Designing a minibinder against an N-acetyltransferase domain-containing protein

How does a helix grip a surface that is partly greasy and partly charged? That is the problem posed by our target, an N-acetyltransferase domain-containing protein from Eubacteriales. At this site, strands and loops present aliphatic and aromatic side chains alongside aspartates and an arginine. A binder has to cover the nonpolar surface while compensating any polar group it takes away from water. Every structure and binding effect I describe comes from computation, and none has been measured.

Here is the target: MRSLNPYVLDEENQRVYLTLEEASPEDTCEIEKEWQSYWGTGYLKDPRLLRYTAKTTENELVGLAAYEISKQYVAVYMPYIETARHSNPTIAGNPSGKRYHGIARMFLAFAVKLSAEAGLQGDVVFEAKTPELAAYYKNELGALALPSWDGPERFLISDDVARELLYEFI

And here is our starting design, an 85-residue minibinder: DFPDRLFDALERNDREALRALGFRVDPDDDPRVAFRAISRAVRIIAALGGGGSDEATRAAIREFLRQFLPNTSNEDLDALIDRLL

Predicted complex (target, then binder):
Amino acid sequence: MRSLNPYVLDEENQRVYLTLEEASPEDTCEIEKEWQSYWGTGYLKDPRLLRYTAKTTENELVGLAAYEISKQYVAVYMPYIETARHSNPTIAGNPSGKRYHGIARMFLAFAVKLSAEAGLQGDVVFEAKTPELAAYYKNELGALALPSWDGPERFLISDDVARELLYEFI
Amino acid sequence: DFPDRLFDALERNDREALRALGFRVDPDDDPRVAFRAISRAVRIIAALGGGGSDEATRAAIREFLRQFLPNTSNEDLDALIDRLL
């Protein structure tokens, strides 16, 4: 059985397993009102996007990601990720303290799964909203940087990088 | 016929021929796997730019390919792009 077992790491580097589900209207309303979503308001409402939340077994909302299964790009596109206040230093006012780590990595692994299931071979195209994320994607994840001529910096994962990422969560 | 020479060297996994053609790949990587990823990236870049027909998109693909083929002429890069798309 090849089920995805999504998890993040807590402050003690222990795995905290999460449930990924399509976002409810209540979830998106909470994110829009209470989280830093000024950048992401359009992504929370775009009807072409699939939105998934990640929650602990105690129903704690950890994050949300938005996906487009794009036959035009022959890939899953992940333009947006938002993290809960306790793990988002720009919202929490505590840039040195994160409750959970690896949220983006987990959502990218789910993107690879969506891509494979859609017949897009696990290819995922995604954006970096910050220079820190871009550096992480290049240097730690092994993503291939795509040229950026009129928009945000974009990255591709495919082949072995995508497979290894997905394998971390199976 | 640069694309044909490159594809033949890749099929044979001939690192010396690939190096002579100017193809740069990490010595720890399989050149065929690396080129497959490069090829997918080229097609994605073209799709983001509306199919690769306009000059700005083609220039972006050339710039991307120069990371791996830094000494290859624009004419040879264009021939390669035509074969990949």

The binder meets the target with its third and fourth helices. On helix 3, Arg36 and Arg40 face the target's aspartates, while Ile44, Ile45, Ala47 and Leu48 make nonpolar contacts. On helix 4, Ala60 and Phe64 lie against the target loop running from Leu144 to Trp149. Each round tests a mutation in the working design, meaning the best one so far.

We begin with valine in place of Ala60, whose methyl group rests against the target's Pro147 and Trp149. The variant is predicted to perform on par with the working design. Valine touches the same residues, so there seems to be room for a larger side chain but little reward for it. We keep alanine.

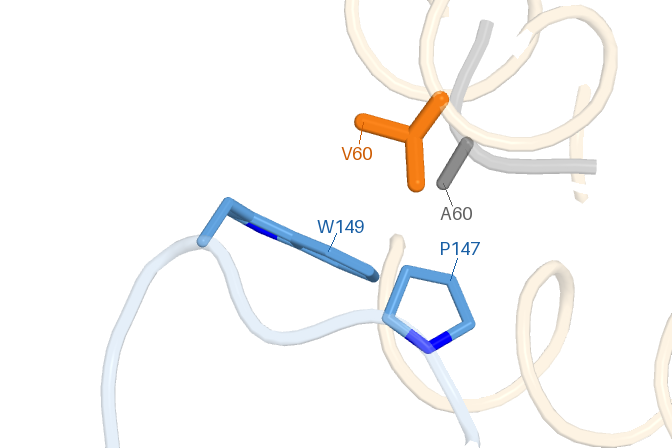
Valine in place of Ala60 beside Pro147 and Trp149, with the old side chain in gray, the new one in orange and the target's residues in blue. These views use one predicted model apiece and draw its polar contacts as dashes; the text counts only contacts that most of the models share.

Next comes serine in place of Val33, a helix 3 residue that just grazes the target's Asp160. Predicted binding stays put. Serine forms a hydrogen bond to Asp160, and the backbone of the binder's Ala37 forms one to the target's Asp159, while Phe64 loses contact with the target's Leu144. Hydrogen bonds at the edge of a site may gain little over those made with water. Valine stays.

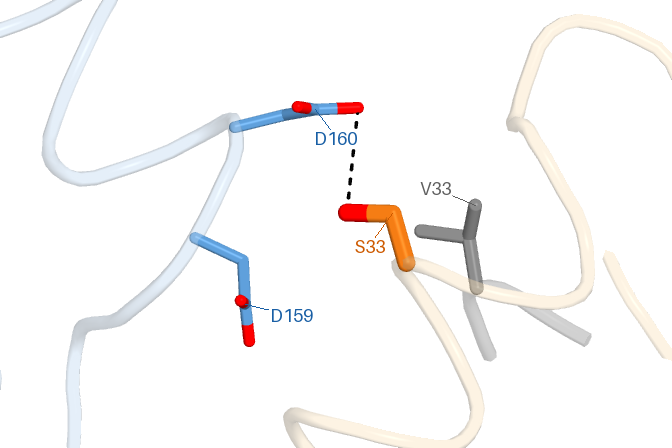
Serine in place of Val33, with the target's Asp159 and Asp160.

Now consider glutamine in place of Leu48, which lies against the target's Tyr73, Trp149 and Arg154. The computed outcome is essentially no change. Glutamine keeps the Tyr73 contact, gives up Trp149 and hydrogen-bonds to Arg154, while the binder's Phe68 reaches the target's Leu144. The polar gain plausibly offsets the nonpolar loss, and the working design is unchanged.

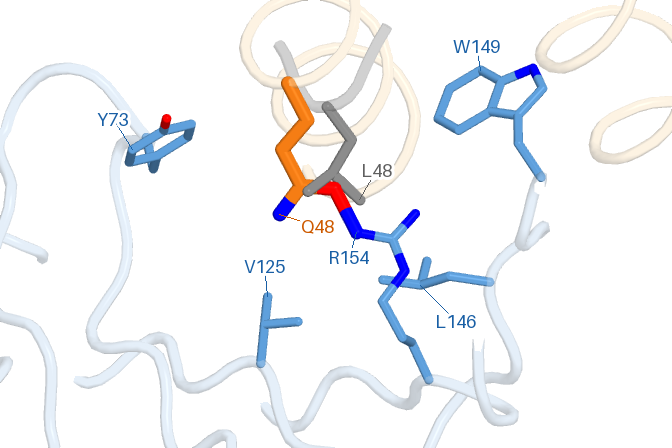
Glutamine in place of Leu48, among the target's Tyr73, Trp149 and Arg154.

The following round puts leucine in place of Ile45, which sits against the target's Pro147 and Trp149. Taken on its own, this mutation appears neutral for predicted binding. Leucine has the same partners, which suggests that these rings accept either branching pattern. We stay with isoleucine.

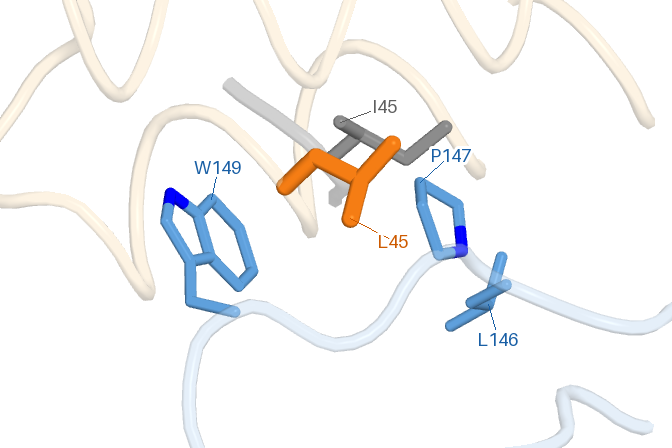
Leucine in place of Ile45, near the target's Leu146, Pro147 and Trp149.

Then we try glutamate in place of Ala41, on helix 3, where alanine lightly brushes the target's Leu144, Leu146 and Leu156. The variant's affinity is estimated to be far lower than that of the working design. The model cannot place this binder reliably, so there are no new contacts to read. A likely explanation is that a larger, charged side chain has neither room nor a partner among those leucines. Alanine is retained.

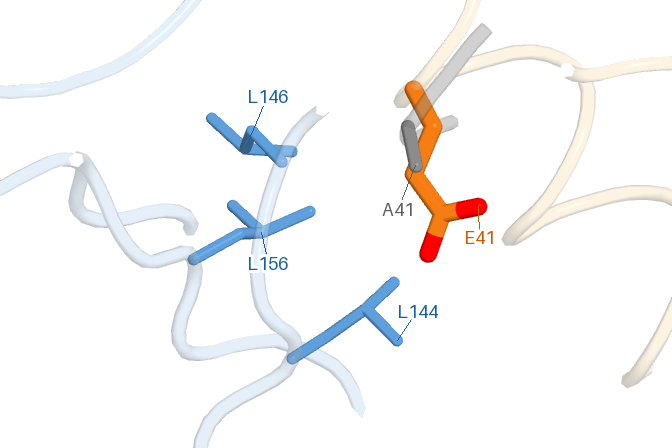
Glutamate in place of Ala41, with the target's Leu144, Leu146 and Leu156.

We turn to glutamate in place of Leu48, the leucine that contacts the target's Tyr73, Trp149 and Arg154. This variant is predicted to perform better than the working design. Glutamate forms a salt bridge with Arg154 and a hydrogen bond to the target's Tyr77, and the binder's Phe68 picks up Leu144. The gain comes even though the binder's Arg36 loses its salt bridge to Asp159, Ile45 leaves Trp149 and Ala47 leaves Tyr73. Since the similarly shaped glutamine made no difference, the negative charge is probably what counts. We carry Glu48 forward.

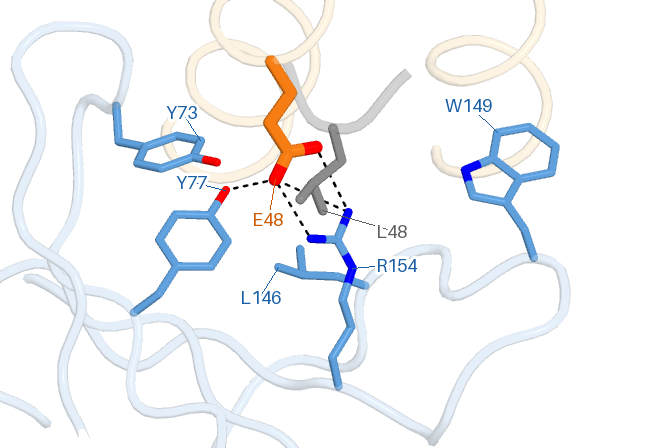
Glutamate in place of Leu48, with the target's Tyr73, Tyr77, Trp149 and Arg154.

What about phenylalanine in place of Arg36? In the working design, this arginine now only skims the target's Asp159 and Asp160. Predicted binding goes down. Phenylalanine makes marginal contact with Asp159, and the binder's Ala47 regains Tyr73. Even without a salt bridge, a positive charge may be useful near these aspartates, and a neutral ring cannot supply it. We keep arginine.

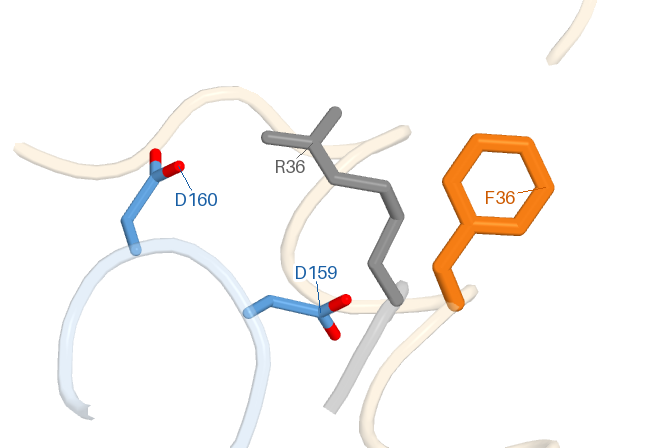
Phenylalanine in place of Arg36, beside the target's Asp159 and Asp160.

Now we put asparagine in place of Glu48, which bonds to the target's Tyr77 and Arg154. The modelled outcome is a large loss in engagement of the target. Asparagine touches Tyr73 and makes neither of those bonds. It is uncharged and shorter than glutamate or glutamine, so it probably cannot reach the polar partners, and it lacks leucine's nonpolar surface as compensation. Glutamate stays.

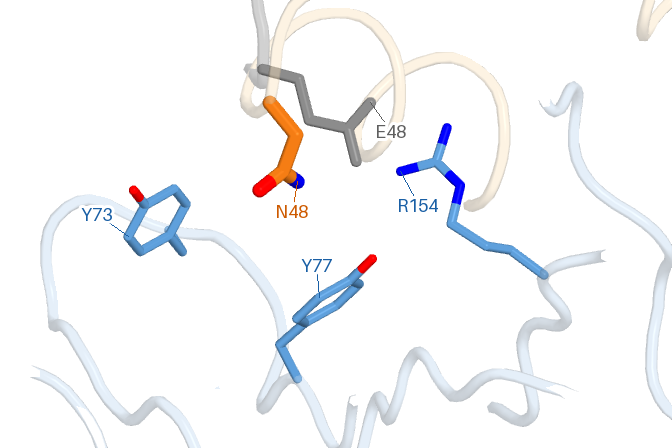
Asparagine in place of Glu48, with the target's Tyr73, Tyr77 and Arg154.

At the same position we try methionine in place of Glu48, again starting from the bonds to the target's Tyr77 and Arg154. In the prediction, this mutation appears to disfavor binding. Methionine lies against Tyr73, Trp149 and Arg154, as leucine did, and the binder's Ile45 and Ala47 recover their contacts with Trp149 and Tyr73 respectively. That added nonpolar contact seems to be worth less than the salt bridge and hydrogen bond, so we keep Glu48.

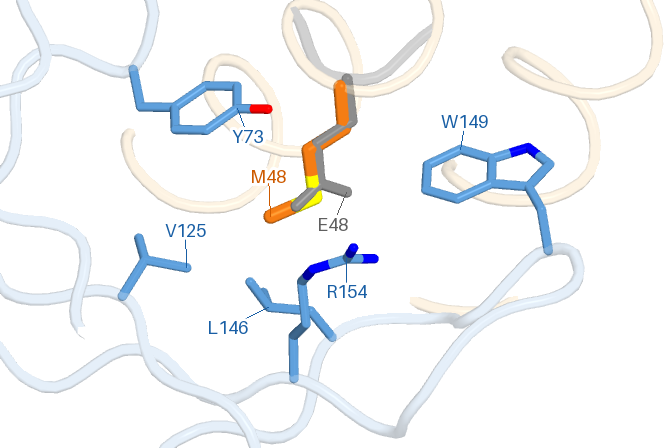
Methionine in place of Glu48 near the target's Tyr73, Trp149 and Arg154, with the old binder superimposed on the new pose.

One residue back is isoleucine in place of Ala47, which currently touches the target's Val74. Affinity is estimated to be far lower than that of the working design. Isoleucine meets the target's Gln72 and Tyr73 instead. The binder's Val33 and Arg36 gain contacts with Asp159, but Arg40 loses its hydrogen bond to Gln121, and Glu48 loses its own to Tyr77. My inference is that the extra bulk shifts the helix and disturbs its polar anchors. Alanine remains.

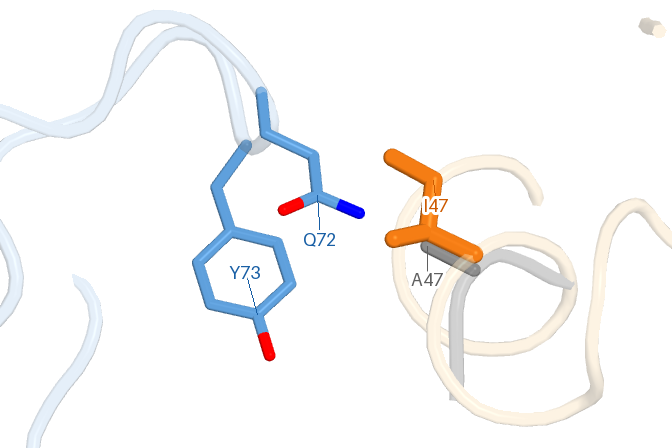
Isoleucine in place of Ala47 by the target's Gln72 and Tyr73, with the old binder superimposed on the new pose.

On helix 4, we try leucine in place of Phe64, whose ring rests on the target's Leu144 and Pro147. The variant is predicted to outperform the working design. Leucine keeps both contacts, the binder's Gln67 gains a hydrogen bond to the backbone of the target's Ala145, and Ala47 touches Tyr73 again. The smaller side chain may let the helix settle more comfortably against the loop. Leu64 joins Glu48 in the working design.

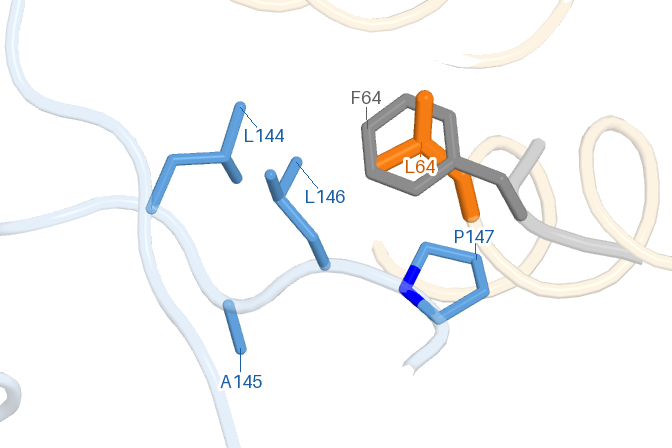
Leucine in place of Phe64, along the target's loop from Leu144 to Pro147.

Back on helix 3 comes methionine in place of Ile44, which nestles against the target's strand residues Val125 and Leu156. Predicted binding drops sharply. No dependable bound structure emerges, so contacts cannot tell us why. Both side chains are hydrophobic, which suggests that this spot needs isoleucine's compact, branched shape more than a long, flexible chain. We keep Ile44.

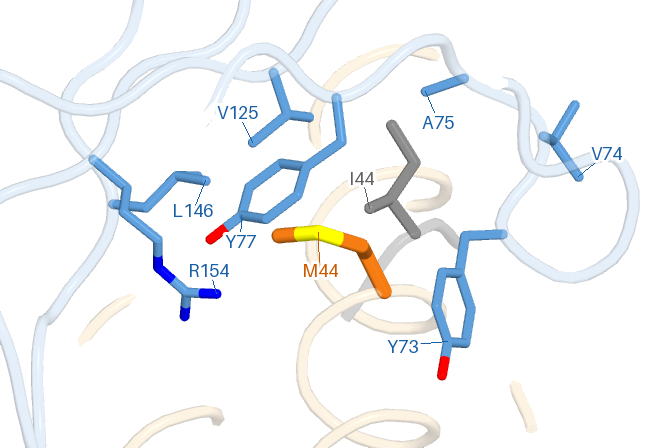
Methionine in place of Ile44, with target residues including Val74, Val125 and Leu146.

Next is lysine in place of Ile38, a helix 3 residue in only glancing contact with the target's Leu144. The computed outcome is a large loss. Here too the binder's placement is uncertain, and so slight a contact hardly explains the result. Isoleucine may support the binder's own fold, or a charge may be unwelcome beside that leucine. Isoleucine stays.

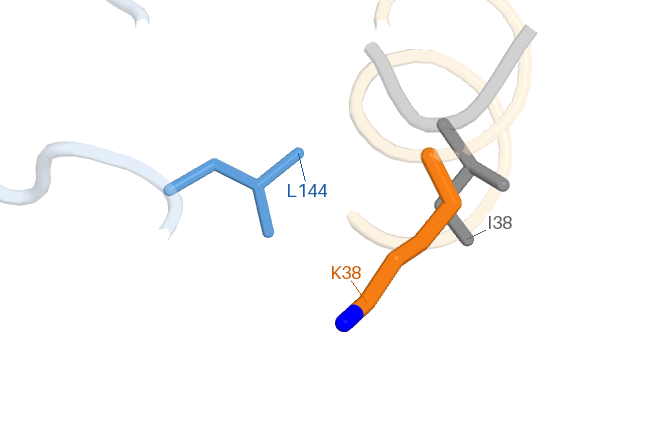
Lysine in place of Ile38, near the target's Leu144.

Consider lysine in place of Arg40, which hydrogen-bonds to the target's Gln121 and forms salt bridges with Asp123 and Asp159. Taken on its own, this mutation appears to favor binding in the model. Lysine preserves all of those bonds and leans against Asp123, while the binder's Leu64 loses contact with Leu144. The contacts are too similar to explain the gain, though the compact ammonium group may fit better between the aspartates. We carry Lys40 forward.

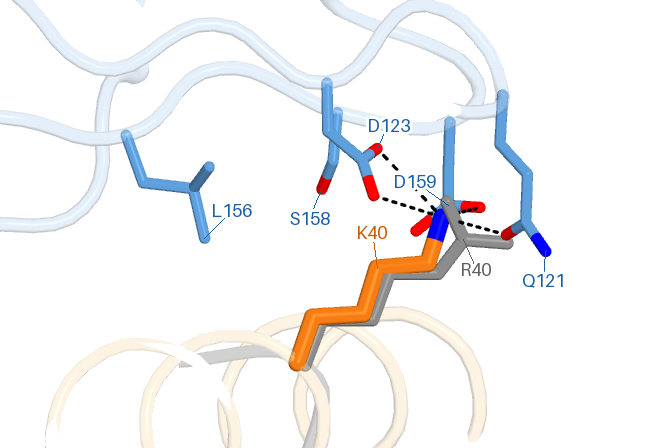
Lysine in place of Arg40, with the target's Gln121, Asp123 and Asp159.

We then put glutamine in place of Lys40, the partner of the target's Gln121, Asp123 and Asp159. Affinity is estimated to be lower than that of the working design. Glutamine hydrogen-bonds to Asp123 and to the backbone of the target's Tyr73 and Val74, and touches Leu156, but it cannot form salt bridges. Other contacts shift too: the binder's Arg36 now pairs with Asp123, while Ile44 loses Leu156, Ile45 loses Pro147 and Glu48 loses Tyr77. A positive charge at position 40 seems to help hold the helix in register, so lysine stays.

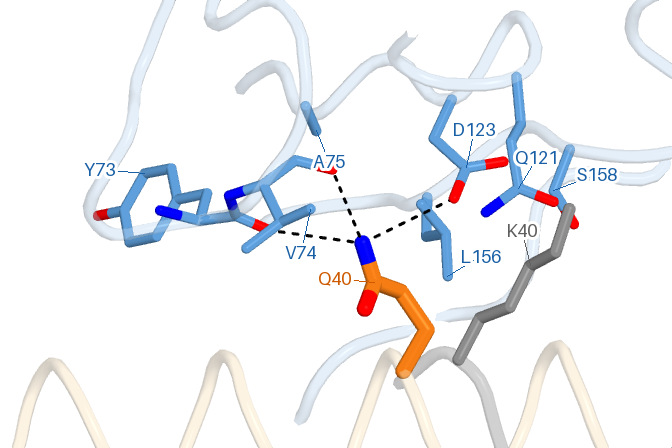
Glutamine in place of Lys40, with the target's Tyr73, Val74, Gln121 and Asp123.

The best design overall therefore carries glutamate in place of Leu48, leucine in place of Phe64 and lysine in place of Arg40. It is predicted to bind far better than the starting design, and its interface is modelled with confidence.

Here is its sequence: DFPDRLFDALERNDREALRALGFRVDPDDDPRVAFRAISKAVRIIAAEGGGGSDEATRAAIRELLRQFLPNTSNEDLDALIDRLL

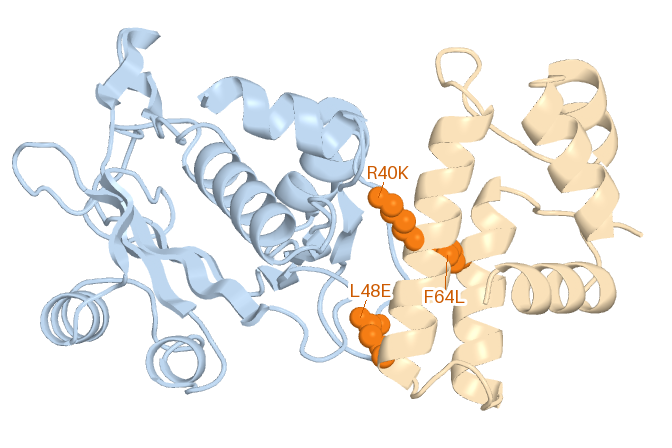
The whole final complex, with the target in pale blue, the binder in pale orange and the side chains that differ from the start as orange spheres.

So what does this target want? The predictions favor a helix with opposite charges flanking a snug hydrophobic center. Binder position 40 needs a positive charge, preferably lysine, for the target's Asp123 and Asp159. Position 48 does best with glutamate, which pairs with the target's Arg154 and, in the final model, hydrogen-bonds to Tyr77 and Trp149. Between them, Ile44 fits against the target's Val74, Val125 and Leu156.

Along the target's loop, the predictions favor modest aliphatic side chains on Pro147 and Trp149: isoleucine or leucine at binder position 45, and alanine or valine at 60. Leucine is preferred to phenylalanine at 64, with the binder's Gln67 and Phe68 engaging the target's Ala145 and Leu144. The models argue against glutamate at 41, lysine at 38, methionine at 44, a bulky branched residue at 47 and an aromatic ring at 36, and against giving up the charge at either 40 or 48.